The target is the BEN domain of vaccinia virus protein OPG067: EEDTLFIKQMVEQCVTSQELVEKVLKILFRDLFKSGEYKAYRYDDDVENGFIGLDTLKLNIVHDIVEPCMPVRRPVAKILCKEMVNKYFENPLHII

The starting antibody Fv, with heavy (HC) and light (LC) chains each numbered sequentially, is: VH: EVQLVQSGAEVKKPGSSVKVSCKASGGTSKYHYDSWVRQAPGQGLEWMGVIIAQADSIDYAQKFQGRVTITADESTSTAYMELSSLRSEDTAVYYCARYALLTPNGEVQYWGQGTLVTVSS VL: NFMLTQPHSVSESPGKTVTISCTRSSGDIGSNFVQWYQQRPGSAPTTVIYRNKFRASGVPDRFSGSIDSSSNSASLTISGLKTEDEADYYCQSLDRSVFTWVFGGGTKLTVL

Modelled complex:
Amino acid sequence: EEDTLFIKQMVEQCVTSQELVEKVLKILFRDLFKSGEYKAYRYDDDVENGFIGLDTLKLNIVHDIVEPCMPVRRPVAKILCKEMVNKYFENPLHII
Amino acid sequence: EVQLVQSGAEVKKPGSSVKVSCKASGGTSKYHYDSWVRQAPGQGLEWMGVIIAQADSIDYAQKFQGRVTITADESTSTAYMELSSLRSEDTAVYYCARYALLTPNGEVQYWGQGTLVTVSS
Amino acid sequence: NFMLTQPHSVSESPGKTVTISCTRSSGDIGSNFVQWYQQRPGSAPTTVIYRNKFRASGVPDRFSGSIDSSSNSASLTISGLKTEDEADYYCQSLDRSVFTWVFGGGTKLTVL
């Protein structure tokens, strides 16, 4: 109930879907960003390029919050959300 | 900022088809949502369908299913709407509209100038 | 499926404030973002409000959008009316259950 209200307020304050994803990621993966370990993580495991996949339970939460805010069908929303997650982990702005 | 320029007005006979083009310039978004909306004389806006070419996603309004085909050519940044089996009630101004996804400038829909299609015998 | 209902017309004097309503017939108005478009005579529509309340670039701050859950409606409010505000105004929202863009019927604003 309180979490639902917090999420609703966060959604209402964001001008874009990218901004919403970034806020949700900062909350869910706070420790990775604080420690600098985020640099080793991406959406999926990628052994060839040395990336560790993000926690799937947390990623499901990201999808559940962000996808309903996008004016596209769910499969497309999933693709875009994954791209936004990777974009942020690749070059996060204003973490510190 | 995105600018949309549509093809010129057309006069068509009943039973024929029309294909309207919409060329985009500007904008940096990898993904965009290209809608088609029409407006009969003195009437409101009527949604026809949408394409997201970069994700192979196409949706049509039920009213137009079977008569409308929406396509895109990414190499020329141009979307197309083709309406077949034209009738006099298809006389309208046809608009394209683009909604750029994943843009830092907000998720605003930009509109083309409109294309008048007149269906008369 | 839902419909968006707007008054057919509204009028008000220059300098005054007008509010155009957009009432959703079923389901919660807050379920999907509401957009507002302005269409001057002979011109294409332009976006004035997106995501319920954000102004598109170049739109004066006298235009505002809001949502009211109790009346299940969205509103476009124009303060300090000017003669150039005379236009048709359309609300729009997505019906996710059938993935259809729903437009309101449009409201003709006359500035007397």
């Amino acid at each position: 109930e309180e979490d639902t209200l917090f999420i609703k307020q966060m959604v209402e304050q964001c001008v874009t879907s990218q901004e919403l994803v970034e806020k949700v990621l900062k909350i869910l993966f706070r420790d990775l960003f604080k420690s600098g370990e985020y640099k080793a993580y991406r959406y999926d495991d990628d052994v060839e390029n040395g990336f560790i996949g993000l926690d799937t339970l947390k990623l499901n939460i990201v999808h559940d919050i962000v996808e309903p805010c996008m004016p596209v069908r769910r499969p497309v929303a999933k693709i875009l959300c994954k791209e936004m997650v990777n974009k942020y982990f690749e070059n996060p702005l204003h973490i510190i | 900022e995105v600018q949309l320029v549509q093809s010129g007005a057309e006069v068509k006979k009943p039973g024929s088809s029309v294909k309207v083009s919409c060329k985009a310039s500007g904008g940096t978004s990898k993904y965009h949502y290209d809608s088609w909306v029409r407006q009969a004389p003195g009437q409101g806006l009527e949604w026809m369908g949408v394409i997201i070419a970069q994700a192979d996603s196409i949706d049509y309004a039920q009213k137009f299913q079977g008569r409308v085909t929406i396509t895109a050519d990414e190499s020329t940044s141009t979307a197309y709407m083709e309406l077949s089996s034209l009738r006099s009630e298809d006389t309208a101004v046809y608009y394209c509209a683009r909604y750029a996804l994943l843009t830092p400038n907000g998720e605003v829909q930009y509109w083309g100038q409109g294309t008048l299609v007149t269906v008369s015998s | 499926n839902f419909m968006l209902t707007q008054p057919h017309s509204v009028s008000e004097s220059p300098g005054k404030t007008v509010t155009i309503s957009c009432t959703r017939s079923s389901g919660d108005i807050g379920s999907n973002f509401v957009q507002w478009y302005q269409q001057r005579p002979g011109s294409a529509p332009t976006t004035v409000i997106y995501r319920n309340k954000f102004r598109a670039s170049g739109v004066p701050d006298r235009f505002s959008g809001s949502i009211d859950s109790s009346s299940n409606s969205a509103s476009l409010t124009i303060s300090g009316l000017k003669t150039e505000d005379e236009a048709d105004y359309y609300c729009q929202s997505l019906d996710r259950s059938v993935f259809t863009w729903v437009f309101g019927g449009g409201t003709k604003l006359t500035v007397l």

All structures and verdicts here come from computation rather than measurement.

Step 1 assesses HC p.Tyr31Phe with LC p.Phe54His; the predicted verdict is detrimental. HC Phe31, in CDR-H1, still lies against target Leu80 and Glu83 but lacks the hydroxyl that hydrogen-bonds to the latter. LC His54, in CDR-L2, trades packing on target Cys14 for a bond to its backbone, while LC Lys53 releases target Glu12. Either mutation could be responsible, and the starting design remains the reference.

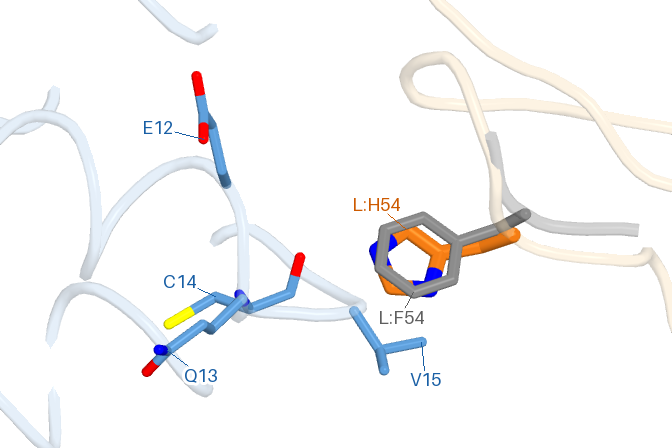
LC p.Phe54His beside target Glu12 to Val15, with the old side chain gray, the new one orange and target residues blue. Here and below, any dashes link polar atoms that lie close in one sampled model; the description keeps to bonds found in a majority of the models.

In step 2, the likely effect of HC p.Thr103His with LC p.Trp101Arg is weaker binding, though the prediction is uncertain. HC His103, in CDR-H3, makes no lasting contact. LC Arg101, in CDR-L3, bonds to the backbone of target Pro71, but HC Tyr99 and LC Phe99 both leave that proline, perhaps a poor exchange. Neither mutation is kept.

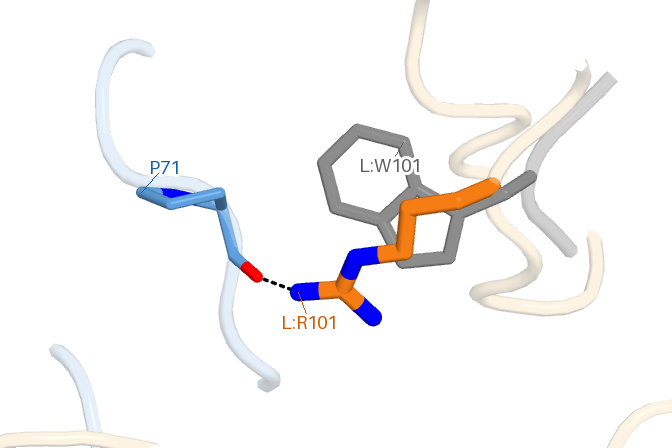
LC p.Trp101Arg beside target Pro71.

The LC p.Trp101Phe variant of step 3, modelled with the target, is seemingly a stronger binder. Tryptophan makes no consistent contact here, whereas phenylalanine rests against target Pro71, suggesting that the smaller ring fits the proline better. LC Arg51 loses its bond to the target Val15 backbone, but the variant becomes the reference.

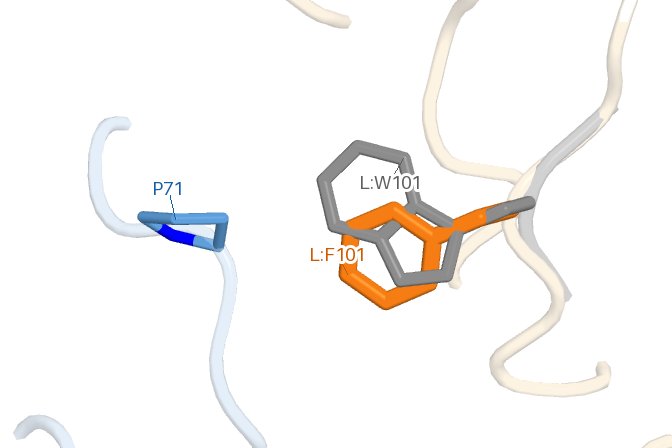
LC p.Trp101Phe beside target Pro71.

Upon HC p.Asp59Phe in step 4, the complex is predicted to form far less readily. In the reference, this CDR-H2 aspartate lies against target Arg73 and forms a salt bridge with it. Phenylalanine cannot pair with that charge, which may explain why the variant finds no reliable binding position. The aspartate stays.

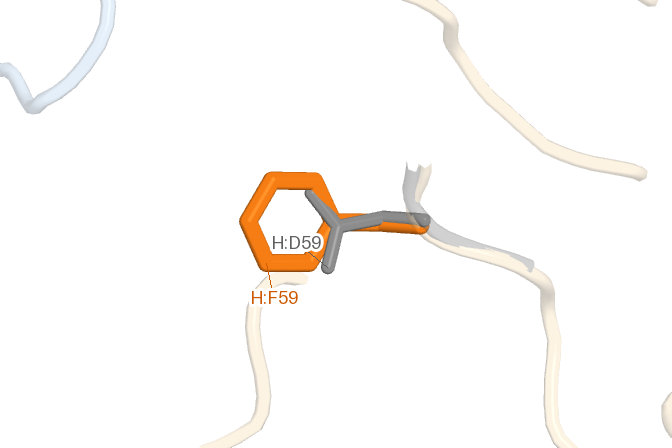
HC p.Asp59Phe, with the reference binder overlaid on the variant's pose.

When HC p.Leu101Trp and LC p.Phe99Glu are modelled in step 5, the complex is greatly destabilized. HC Leu101, in CDR-H3, only grazes target Val72 and Leu80, while LC Phe99, in CDR-L3, covers target Pro71, Val72 and Arg73. The variant cannot be placed with confidence and is dropped. Added bulk at one site or charge against a largely nonpolar patch at the other could be the cause.

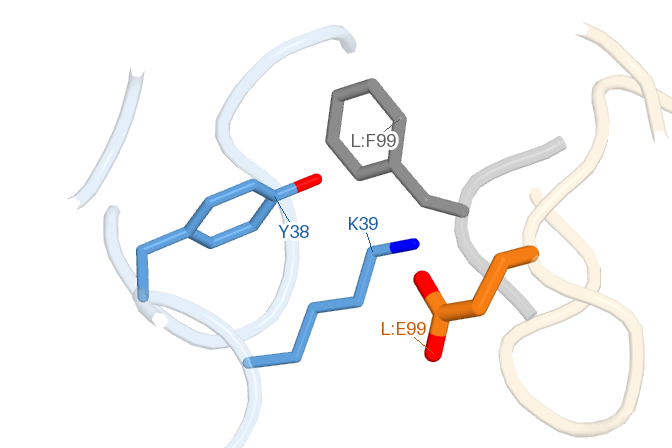
LC p.Phe99Glu with target Tyr38 and Lys39, the reference binder overlaid on the variant's pose.

Step 6 assesses LC p.Arg96Asn; the predicted verdict is strongly detrimental. This CDR-L3 arginine hydrogen-bonds to the backbone of target Pro68, Met70 and Val72, despite the nearby positive charge of target Arg74. Asparagine is presumably too short to span these sites, and the variant has no dependable pose. The arginine is retained.

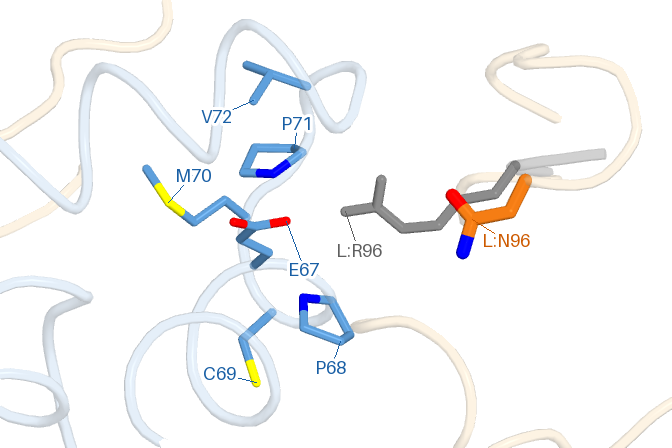
LC p.Arg96Asn with target residues Glu67 to Val72.

In step 7, the expected effect of HC p.Leu101Ile is that binding gets weaker. Isoleucine turns a glancing contact with target Leu80 into packing. However, HC Lys30 loses its salt bridge to target Glu83, and HC Ala55 and HC Tyr99 leave target Val76 and Pro71, respectively. Branching near the backbone may shift the binder's seating, and the mutation is discarded.

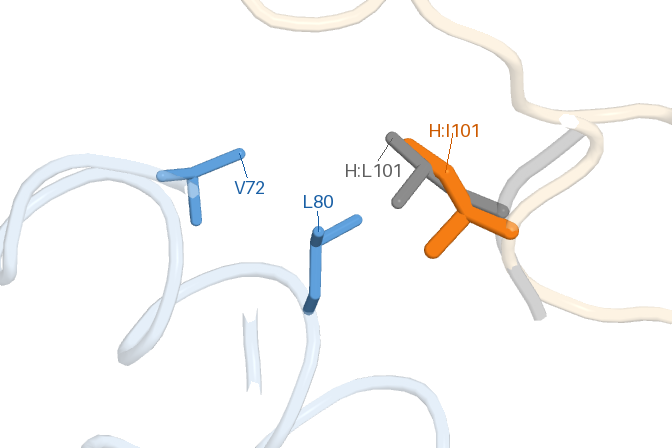
HC p.Leu101Ile beside target Val72 and Leu80.

The HC p.Ser57Val variant of step 8, modelled in the complex, is seemingly a weaker binder. This CDR-H2 serine merely brushes target Val76, and valine adds only a faint touch on target Arg73. Elsewhere, LC Phe101 leaves target Pro71 as HC Leu101 reaches it. These mixed changes do not clearly explain the result, and the reference stands.

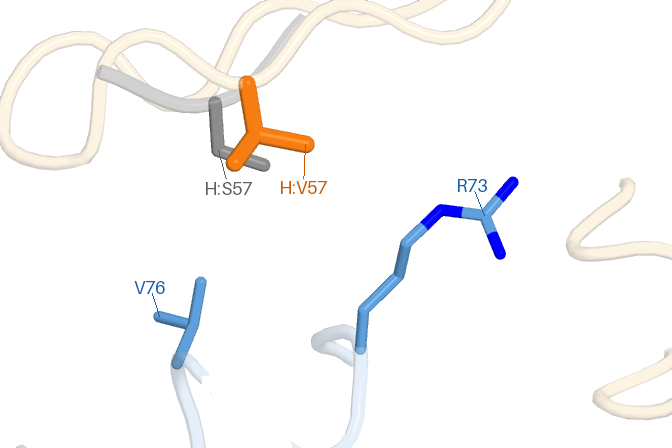
HC p.Ser57Val beside target Arg73 and Val76.

Upon LC p.Arg51Asn with LC p.Phe99Gln in step 9, the complex is predicted to form much less readily. LC Arg51, in CDR-L2, ordinarily bonds to the target Cys14 backbone and lies along target Val15 and Thr16. The variant gives up both this long side chain and the ring covering target Pro71 to Arg73, and yields no trustworthy pose. The two losses cannot be separated, and neither mutation is kept.

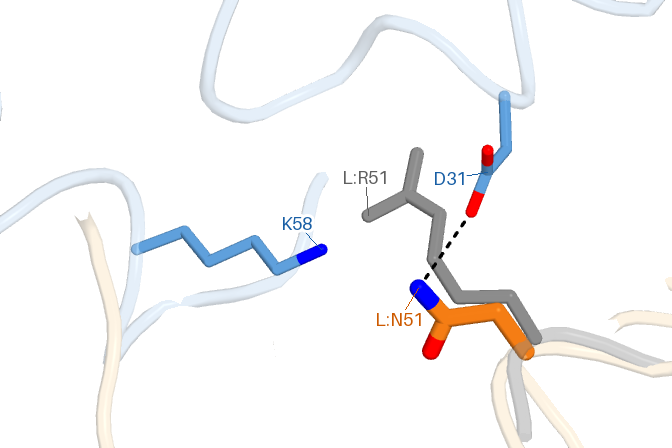
LC p.Arg51Asn with target Asp31 and Lys58, the reference binder overlaid on the variant's pose.

When HC p.Tyr33Gln is modelled in step 10, the complex is stabilized. The CDR-H1 tyrosine presses against target Pro71, whereas glutamine hydrogen-bonds to its backbone. With other residues already covering the proline ring, an amide that satisfies its carbonyl may be more useful. HC Leu101 also settles against target Leu80, and the mutation is carried forward.

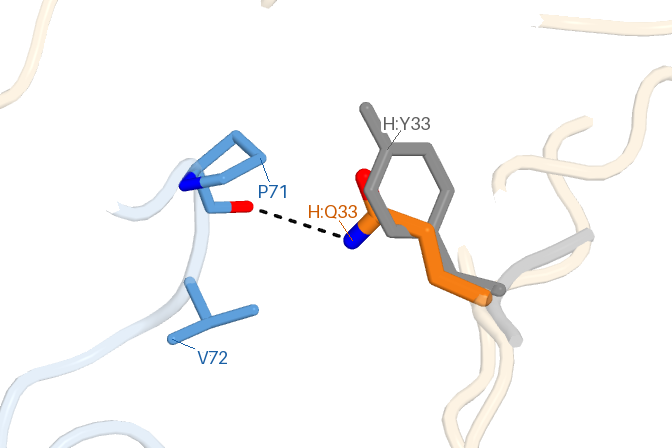
HC p.Tyr33Gln beside target Pro71 and Val72.

Step 11 assesses HC p.Thr103Ser; the predicted verdict is inconsequential. Threonine skims target Thr16 and Gln18, and serine skims only the former, so the methyl group appears to add little. HC Tyr31 loses its hydrogen bond to target Glu83 as HC Leu102 gains packing there. The reference is unchanged.

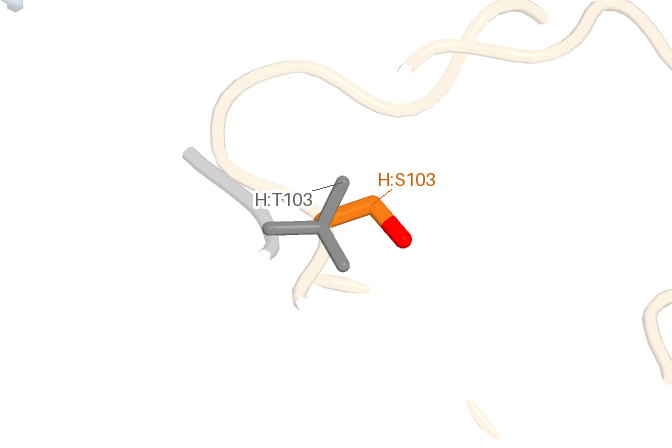
HC p.Thr103Ser in close-up.

In step 12, the expected effect of HC p.Leu102Ile is that binding gets slightly stronger. Both isomers sit against the helical target residues Leu80 and Met84. The gain may be indirect, since the neighbouring HC Thr103 backbone now bonds to target Thr16 and Gln18, and LC Phe54 reaches target Gln13. This variant becomes the reference.

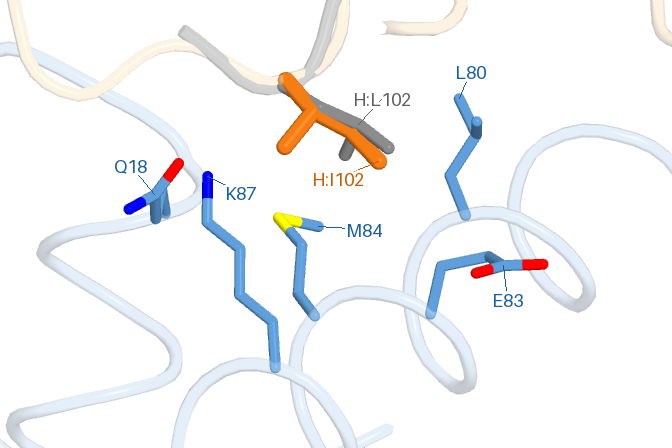
HC p.Leu102Ile among target Gln18, Leu80, Glu83, Met84 and Lys87.

The LC p.Lys53Arg variant of step 13, modelled with the target, is seemingly no different as a binder. Both basic side chains bond from CDR-L2 to the target Glu12 backbone. Packing gained by HC Thr103 and HC Pro104 may offset losses elsewhere, and lysine is retained.

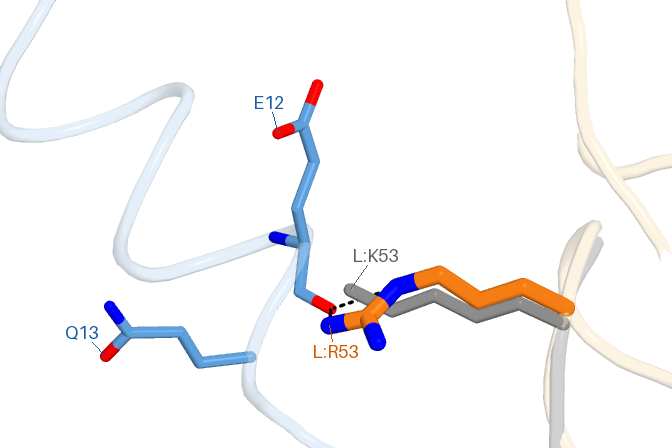
LC p.Lys53Arg beside target Glu12 and Gln13.

Upon HC p.Tyr99Arg with HC p.Asn105Tyr in step 14, the complex is predicted to form more readily. HC Arg99 lies against target Pro71 just as tyrosine does, and HC position 105 remains in marginal contact with target Thr16. Between them, HC Ile102 gains packing on target Glu83 and HC Thr103 on target Thr16, suggesting a better-seated CDR-H3. Both mutations are carried forward, although neither can be credited alone.

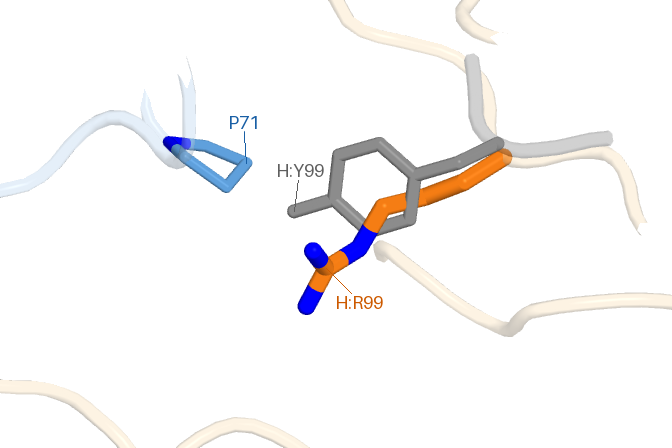
HC p.Tyr99Arg beside target Pro71.

When HC p.Ile102Leu and LC p.Phe54Val are modelled in step 15, the complex is destabilized. The restored leucine keeps target Met84 but loses target Leu80 and Glu83. Valine reaches only target Val15, where phenylalanine spans target Gln13 to Val15. Reduced coverage at both sites plausibly contributes, and the reference stands.

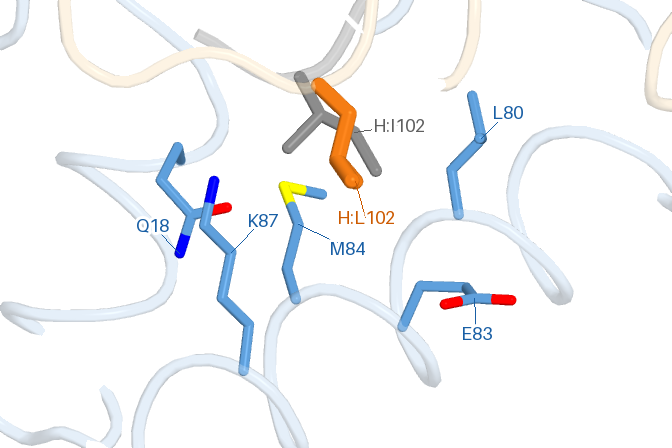
HC p.Ile102Leu among target Gln18, Leu80, Glu83, Met84 and Lys87.

Step 16 assesses HC p.Tyr31Phe alone; the predicted verdict is inconsequential. Either ring lies against target Leu80 and Glu83, and in this reference the tyrosine has no hydrogen bond to the target to lose. This hints that LC p.Phe54His is the liability in step 1, although the backgrounds differ. Tyrosine stays.

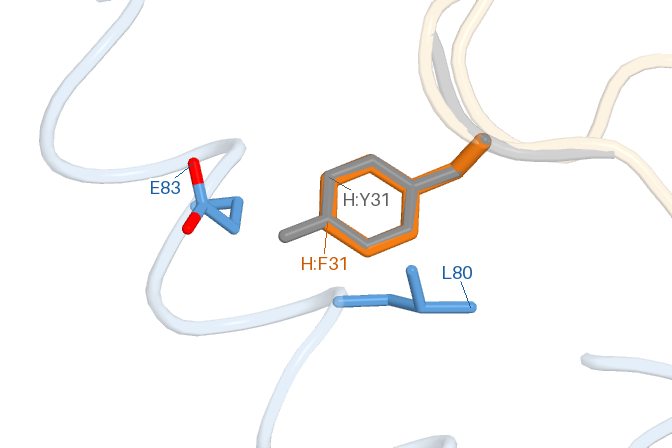
HC p.Tyr31Phe beside target Leu80 and Glu83.

The best design is that of step 14, combining LC p.Trp101Phe with HC p.Tyr33Gln, p.Tyr99Arg, p.Leu102Ile and p.Asn105Tyr. Its interface is confidently modelled, and it is predicted to bind far better than the start: VH: EVQLVQSGAEVKKPGSSVKVSCKASGGTSKYHQDSWVRQAPGQGLEWMGVIIAQADSIDYAQKFQGRVTITADESTSTAYMELSSLRSEDTAVYYCARRALITPYGEVQYWGQGTLVTVSS VL: NFMLTQPHSVSESPGKTVTISCTRSSGDIGSNFVQWYQQRPGSAPTTVIYRNKFRASGVPDRFSGSIDSSSNSASLTISGLKTEDEADYYCQSLDRSVFTFVFGGGTKLTVL

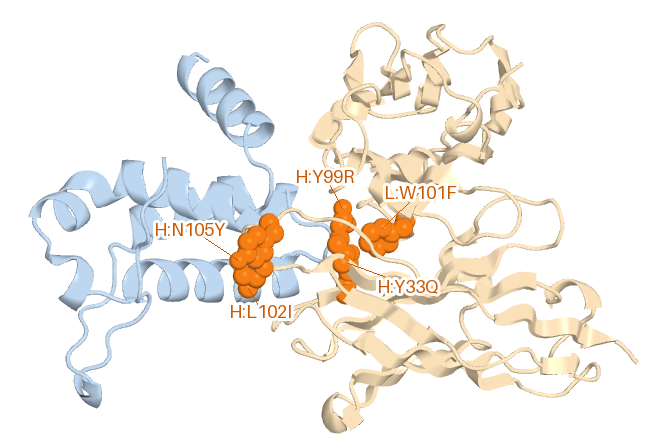
The final complex, with the target pale blue, the binder pale orange and side chains that differ from the start as orange spheres.

The predictions favor a binder that surrounds the target loop from Met70 to Arg73 with both packing and polar partners. This means phenylalanines at LC 99 and LC 101, arginine at LC 96 and glutamine at HC 33 to bond to the loop's backbone, and aspartate at HC 59 opposite target Arg73. The target helix bearing Leu80, Glu83 and Met84 suits an aromatic ring at HC 31, leucine at HC 101 and, by a small margin, isoleucine at HC 102. HC Arg99 and HC Tyr105 are favored as a pair. Along target Glu12 to Thr16, either lysine or arginine serves at LC 53, while support for LC Arg51 and LC Phe54, as for LC Phe99, comes only from paired mutations.

The predictions chiefly disfavor removing the HC 59 salt bridge or shortening LC Arg96 and, less certainly, putting polar residues at LC 99. They also disfavor isoleucine at HC 101 and valine at HC 57, where a small local gain comes with contacts lost elsewhere.